# Shaping a nanobody loop against pyrimidine/purine nucleoside phosphorylase

The target is pyrimidine/purine nucleoside phosphorylase, an enzyme that cleaves nucleosides.

Target sequence: MLKHNTYFDGRVQSVGFERNGLKATVGVIEPGEYHFGTGAAERMTVTSGQLKVKQAGGNDWVTYPQGTSFEVAANSGFDVQAVGGPAAYLCEFLG

The binder is a 124-residue nanobody.

Starting sequence: QVQLQESGGGLVQAGGSLRLSCTVSGRTSSKSGMGWFRQAAGKGREFVAAMNLRDGTTYHTDSVKGRFTISKDSAKNTMYLQMNSLKPEDTAVYYCAHQYWFSERLDENQYSNWGQGTQVTVSS

The two are predicted to dock like this:
């Protein structure tokens, strides 16, 4: 059974699944800025649109266009913006 | 490393109250979050309540709003779940959990440290 997740009063939503023993989600983010904390390390791949990302402890926003990926350490977090429209992503838990 | 120990589970009649405790050891910070989850027999683990430690903001799943209250005693490094008006549907193993960086993604994937769980059984 797929698991539907809703965050930020519905402005971010995802569907979780497992592939090859690893947990993952496919999600969509409405325009805005969001704070995501991490448990396991995550690899985020932008599948549509673009994301601007600021890692915990950093001051720089980096833009990730469609088809690009970034990783976030375990026990950490990141700020993320969907700019100019909604963005879609694949999140893989690197556990 | 953060370690968690739950206590306070047990058998209680419907309509009764129970207070769970979670003792936290190891380094935490004002950026951390704490939460309570539960797992009924044969079901997945589900979100119950969470607290952002920076400002004390709390979150509760709809089925427990008005009945359960998450709270913290900073002097004792202890988090609580006060459970009132208990129902048989609340029967589950209850887990406390910790995340190093609070997230409004209120599902189990964002939590790094887990207790062993404490059984709560609500009889009709």
């Amino acid at each position: 059974m797929l698991k539907h997740n809703t965050y930020f009063d519905g402005r971010v939503q995802s569907v979780g699944f497992e592939r090859n023993g690893l947990k993952a989600t496919v999600g969509v983010i409405e325009p805005g800025e969001y704070h995501f904390g991490t448990g396991a390390a995550e690899r985020m791949t932008v599948t549509s649109g673009q994301l601007k990302v600021k890692q915990a402890g950093g001051n720089d926003w980096v833009t990730y266009p469609q088809g690009t990926s970034f990783e976030v350490a375990a026990n950490s977090g990141f700020d993320v913006q969907a700019v100019g429209g909604p963005a879609a992503y694949l999140c893989e838990f690197l556990g | 490393q953060v370690q968690l120990q739950e206590s306070g589970g047990g058998l209680v009649q419907a309509g009764g109250s129970l207070r769970l405790s979670c003792t936290v050891s190891g380094r935490t910070s004002s950026k951390s979050g704490m939460g309570w989850f539960r797992q009924a027999a044969g079901k997945g683990r589900e979100f119950v309540a969470a607290m952002n430690l920076r400002d004390g903001t709390t979150y509760h799943t709809d089925s427990v709003k008005g009945r359960f209250t998450i709270s913290k005693d900073s002097a004792k490094n202890t988090m609580y779940l006060q459970m009132n008006s208990l129902k048989p549907e609340d029967t589950a193993v209850y887990y406390c959990a910790h995340q190093y960086w609070f997230s409004e993604r209120l599902d189990e994937n964002q939590y790094s440290n887990w207790g062993q769980g404490t059984q709560v059984t609500v009889s009709s």

The site consists mostly of strands, including target Y7, H35 to T38, E42, N75 and F93, with loop residues F8, G39 and A40 alongside. Every structure and outcome here is computed; nothing is measured.

Numbering runs sequentially along each chain, without an antibody scheme. All mutations fall in the binder's CDR3 loop, and each step modifies the template, meaning the best design so far.

## Around target F93 and G37

Binder N109 rests against target F93. If we introduce N109→E, should we expect improvement?

Prediction: No, expect no meaningful change. Glutamate keeps F93 and forms a salt bridge with target K23, perhaps too exposed to repay the cost of shedding water. The template stays.

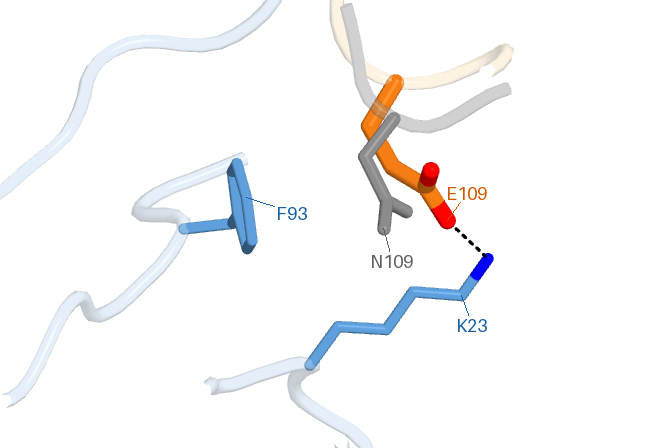
N109→E near target K23 and F93, with the old side chain gray, the new one orange and target residues blue. These views use one predicted model apiece and draw its polar contacts as dashes; the discussion ignores those that don't recur across predictions.

Binder Q99 has no lasting contact with the target. Does Q99→R make the binder stickier?

Prediction: Yes, stickier. Arginine only grazes target G37, while binder S103 shifts its packing from G37 to target H35 and F36. The benefit may come indirectly, through loop shape. R99 joins the template.

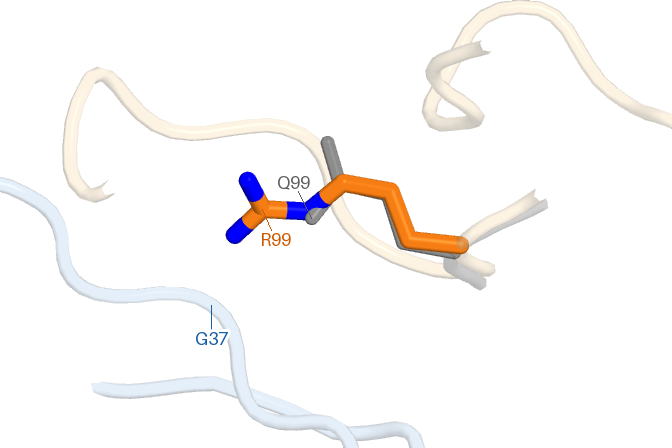
Q99→R beside target G37.

## The strand from H35 to G37

Binder F102 brushes target H35, while S103 lies against H35 and F36 and hydrogen-bonds to the G37 backbone. How would you characterise F102→Y with S103→T?

Prediction: Severely impaired binding. The complex cannot be modelled reliably. Threonine's extra methyl might crowd the strand, but tyrosine's added hydroxyl could also be responsible.

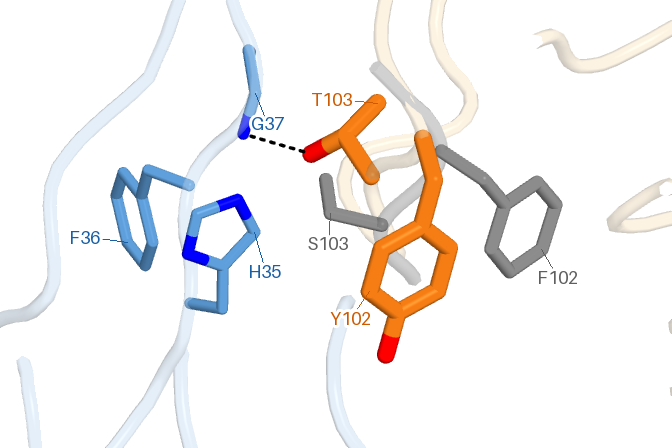
F102→Y and S103→T at target H35, F36 and G37.

Binder Q110 skims target G37 to G39, E42 and F93. Would Q110→N, together with S103→D at the strand, hurt the grip?

Prediction: Yes, it would weaken binding greatly. No dependable arrangement emerges, and the pair alone cannot tell us which mutation matters.

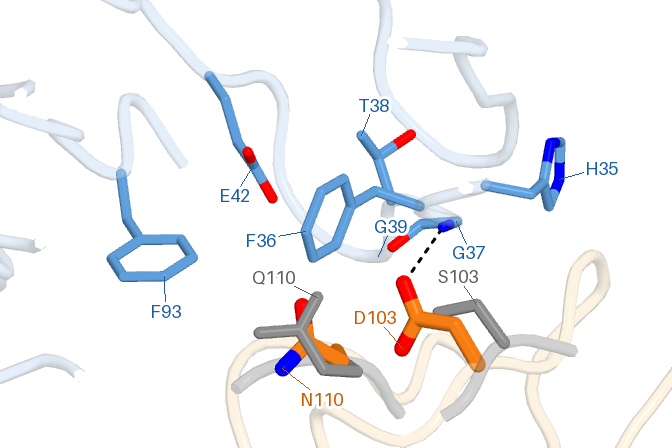
S103→D and Q110→N with target H35 to G39, E42 and F93.

If we introduce only S103→D, replacing the serine bonded to target G37, should we expect improvement?

Prediction: No, expect a steep decline. The binder's placement is again uncertain, so aspartate suffices to cause the loss. A larger, charged group probably fits poorly against this strand. The template keeps S103.

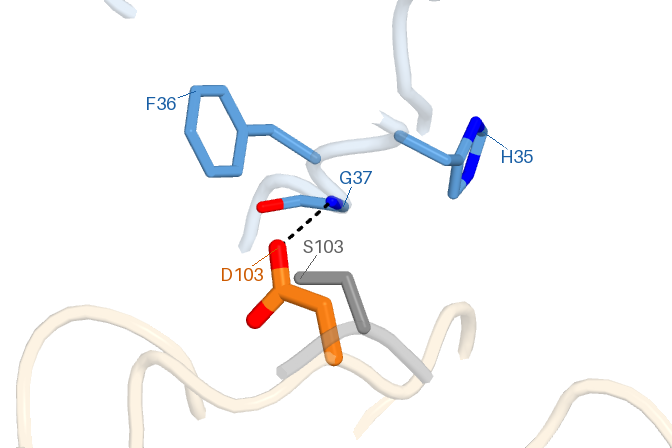
S103→D at target H35, F36 and G37.

## Target Y7 and the patch around S76

Binder D107 touches target Y7 and hydrogen-bonds to it. Does D107→E make the binder stickier?

Prediction: Yes, stickier. Glutamate keeps both interactions, and binder E104 gains a hydrogen bond to the target F8 backbone, although binder W101 loses contact with target H35. The extra methylene may let the loop settle more comfortably. E107 is carried forward.

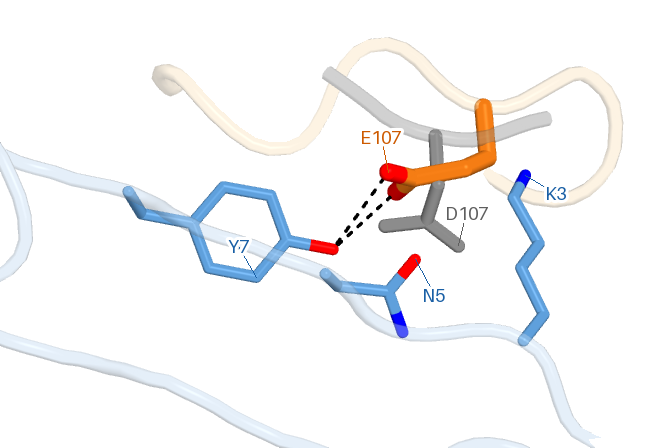
D107→E near target K3, N5 and Y7.

Binder R99 grazes target G37, while W101 covers target A56 and S76 and bonds to the N75 backbone. How would you characterise R99→N with W101→Y?

Prediction: Impaired binding. N99 makes no stable contact. Y101 reaches target F36, G37, A56, S76 and G77 but lacks the N75 bond, and binder S103 slips off H35. Broader contact need not help, though neither mutation can be singled out.

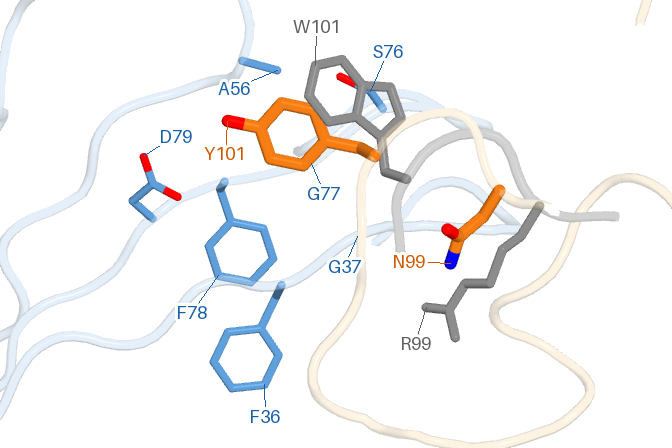
R99→N and W101→Y near target F36, G37, A56, S76 and G77.

Binder W101 still covers A56 and S76, and N109 now sits loosely by target G39, A40 and F93. Would W101→S with N109→I hurt the grip?

Prediction: No, it would improve it. Serine hydrogen-bonds to target H35, while isoleucine nestles against target K23 and F93. A nonpolar side chain plausibly suits the lysine's hydrocarbon stem and the aromatic ring, but the credit belongs to the pair. Both enter the template.

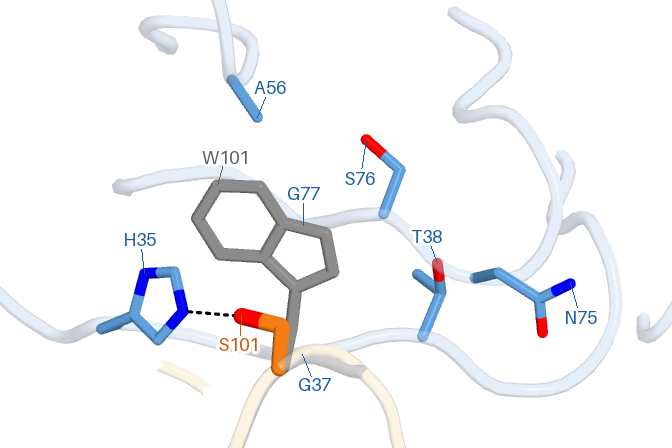
W101→S among target H35, G37, A56, N75 and S76.

## Across the face from N75 to E42

Binder Y100 leans on target N75, and S103 holds the H35 to G37 strand. If we introduce Y100→V and S103→G, should we expect improvement?

Prediction: No, expect a large decline. Valine still meets N75, but glycine loses the G37 bond and scarcely reaches the strand. Binder S101 trades target H35 for the S76 backbone. Either truncation could unsettle the loop.

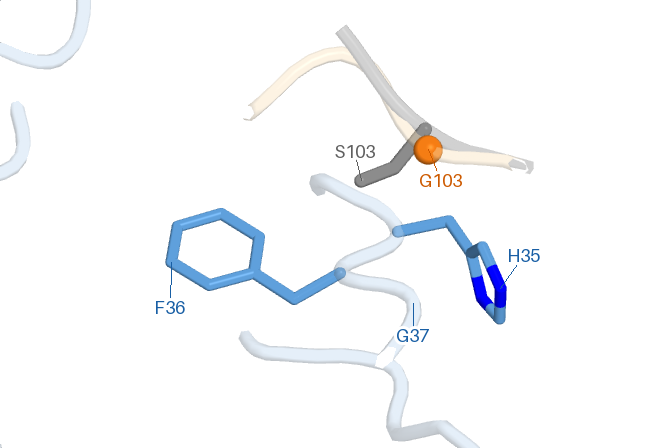
S103→G at target H35, F36 and G37.

Binder R105 lies against target Y7 and F36, bonds to the G37 backbone and forms a salt bridge with E42. Does R105→Y make the binder stickier?

Prediction: No, far less sticky. The model finds no convincing fit. Tyrosine cannot supply the positive charge, and its rigid ring may not enter the space that arginine threads through.

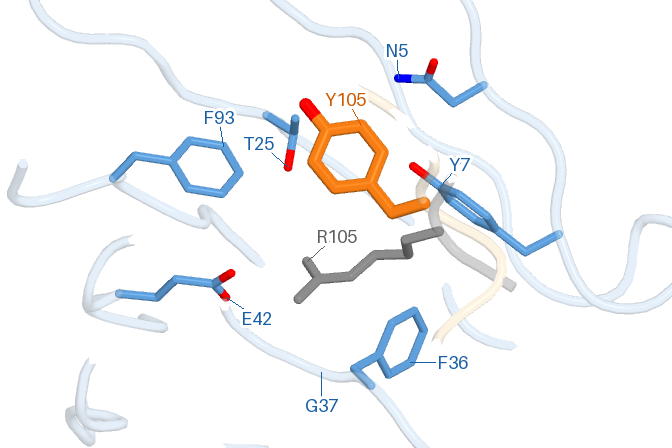
R105→Y among target Y7, F36, G37, E42 and F93.

Binder I109 sits against target K23 and F93. How would you characterise I109→M?

Prediction: Strongly impaired binding. Methionine keeps F93 but loses K23, despite a new backbone-to-backbone hydrogen bond with target A40. Isoleucine's compact, branched shape may fit better than a flexible chain, so being nonpolar seems insufficient.

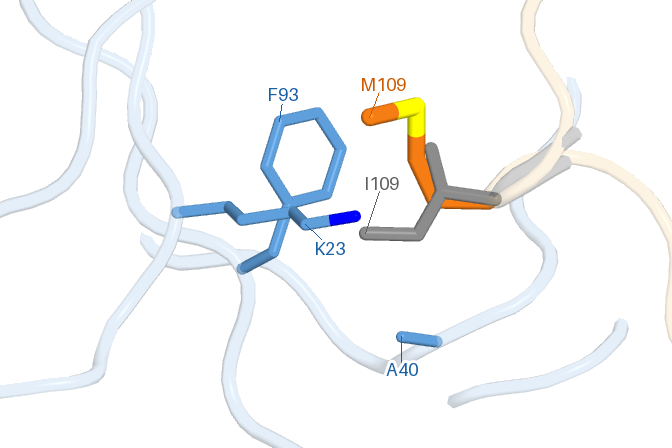
I109→M near target K23, A40 and F93.

Binder R105 links target Y7, F36, G37 and E42. Would R105→E hurt the grip?

Prediction: Yes, it would weaken binding, though less than tyrosine does. Glutamate still touches Y7 and F36 but loses the G37 bond and the salt bridge. Its negative charge probably sits badly near E42. The template keeps R105.

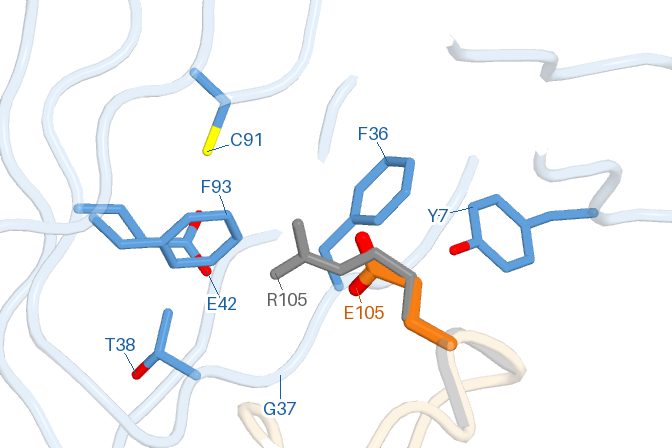
R105→E among target Y7, F36, G37 and E42.

Binder E107 both touches and bonds to target Y7. If we introduce E107→D, should we expect improvement?

Prediction: No, expect a decline. Aspartate retains the hydrogen bond but loses the packing, and binder E104 releases the target F8 backbone. This mirrors the earlier step and suggests that reach matters, since the charge is unchanged.

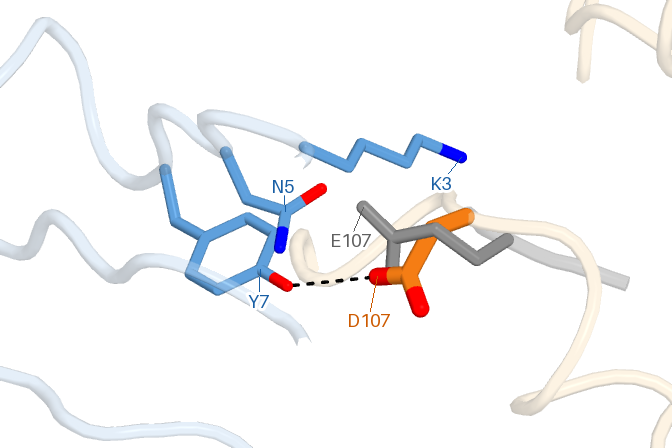
E107→D near target K3, N5 and Y7.

## Target N75 and the loops opposite

Binder Y100 has target N75 as its one steady partner. Does Y100→L make the binder stickier?

Prediction: No, much less sticky. Leucine still touches N75, but binder S101 switches from target H35 to the S76 backbone, and binder Q110 bonds to the target G39 backbone. Tyrosine may help position the loop.

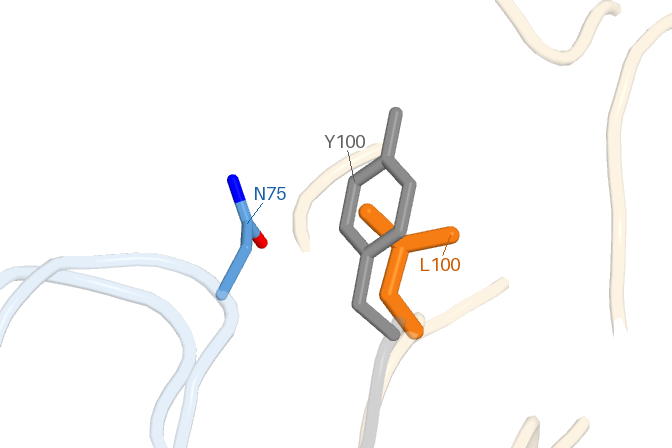
Y100→L beside target N75.

Binder S112 hydrogen-bonds to target N75. How would you characterise S112→D?

Prediction: Impaired binding. The N75 bond survives and binder E107 reaches target N5, but binder S101 swaps H35 for S76 and E104 loses its F8 bond. The added charge or bulk may shift the whole loop.

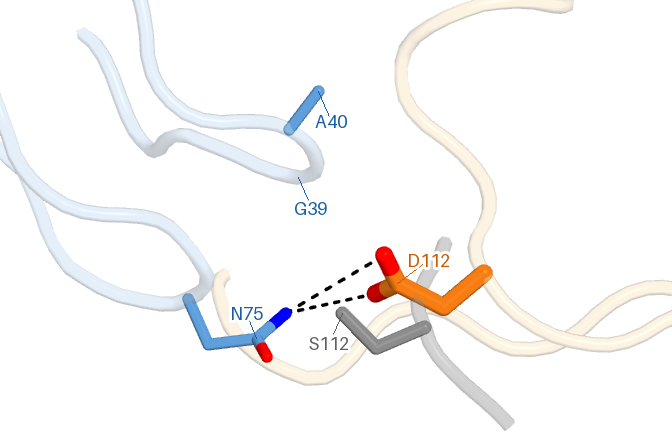
S112→D near target G39, A40 and N75.

Return to binder Y100, resting on target N75. Would Y100→D hurt the grip?

Prediction: Yes, it would weaken binding sharply. Aspartate maintains that contact, and binder S101 gains a bond to the target S76 backbone. A small polar group appears no better than leucine at replacing the ring.

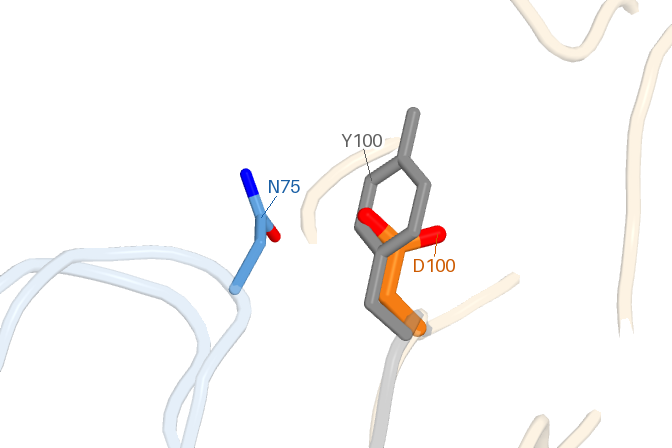
Y100→D beside target N75.

If we instead introduce Y100→P at that N75 contact, should we expect improvement?

Prediction: No, expect a major decline. Proline also touches N75, so the contacts do not explain the loss. Every replacement here lacks tyrosine's broad aromatic ring, which may support the loop. The template keeps Y100.

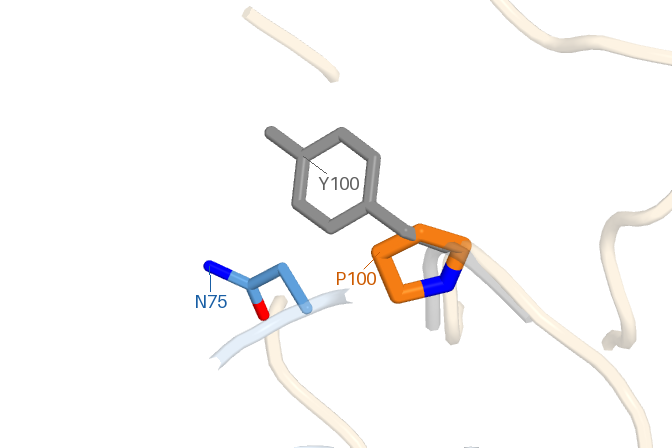
Y100→P beside target N75.

Binder Q110 makes only glancing contact with target G37 to G39, E42 and F93. Does Q110→Y make the binder stickier?

Prediction: Yes, stickier. Tyrosine settles against F93, plausibly replacing several weak touches with firm contact between aromatic rings. Y110 joins the template.

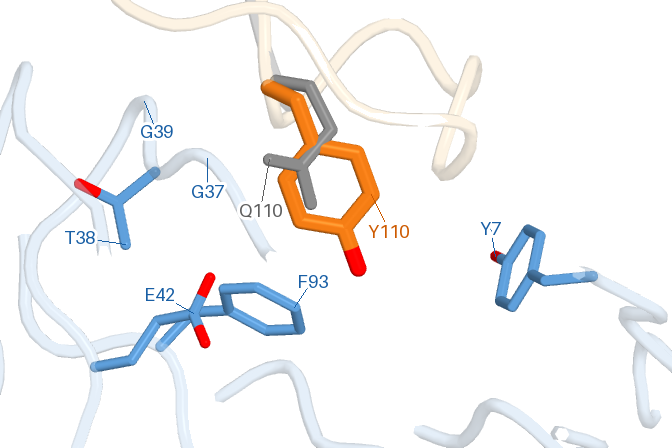
Q110→Y among target Y7, G37 to G39, E42 and F93.

## The whole interface

The best design carries Q99→R, W101→S, D107→E, N109→I and Q110→Y. It is predicted to bind far better than the starting nanobody, with a confidently modelled interface.

Final sequence: QVQLQESGGGLVQAGGSLRLSCTVSGRTSSKSGMGWFRQAAGKGREFVAAMNLRDGTTYHTDSVKGRFTISKDSAKNTMYLQMNSLKPEDTAVYYCAHRYSFSERLEEIYYSNWGQGTQVTVSS

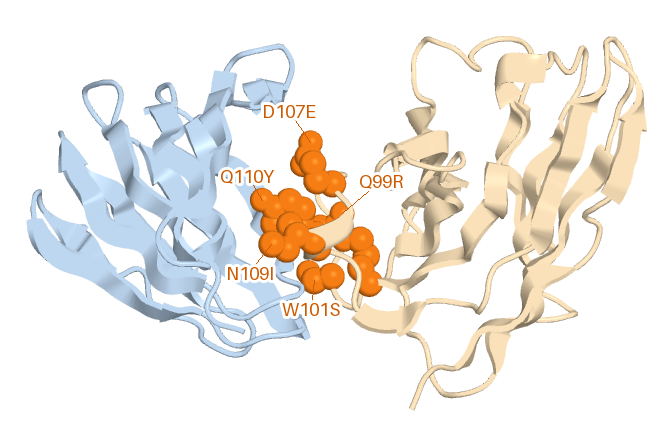
The final complex, with the target pale blue, the binder pale orange and side chains that differ from the start shown as orange spheres.

At the centre, the predictions favor small, polar S103 and positively charged R105 on the binder, both bonding to the target G37 backbone, with the arginine also pairing with E42. Binder E107 has the reach for target Y7, and accompanies the bond from binder E104 to F8.

Target F93 is best served in these models by branched I109 and aromatic Y110. Target N75 favors binder Y100 and neutral S112. Binder R99 seems to help indirectly, while S101 bonds to target H35, although its benefit is seen only together with I109.

The predictions argue against aspartate at binder 103, 107 or 112, tyrosine or glutamate at 105, methionine at 109, and smaller, nonaromatic residues at 100. A new hydrogen bond or salt bridge is no guarantee of predicted improvement, so check what the rest of the loop gives up to make it.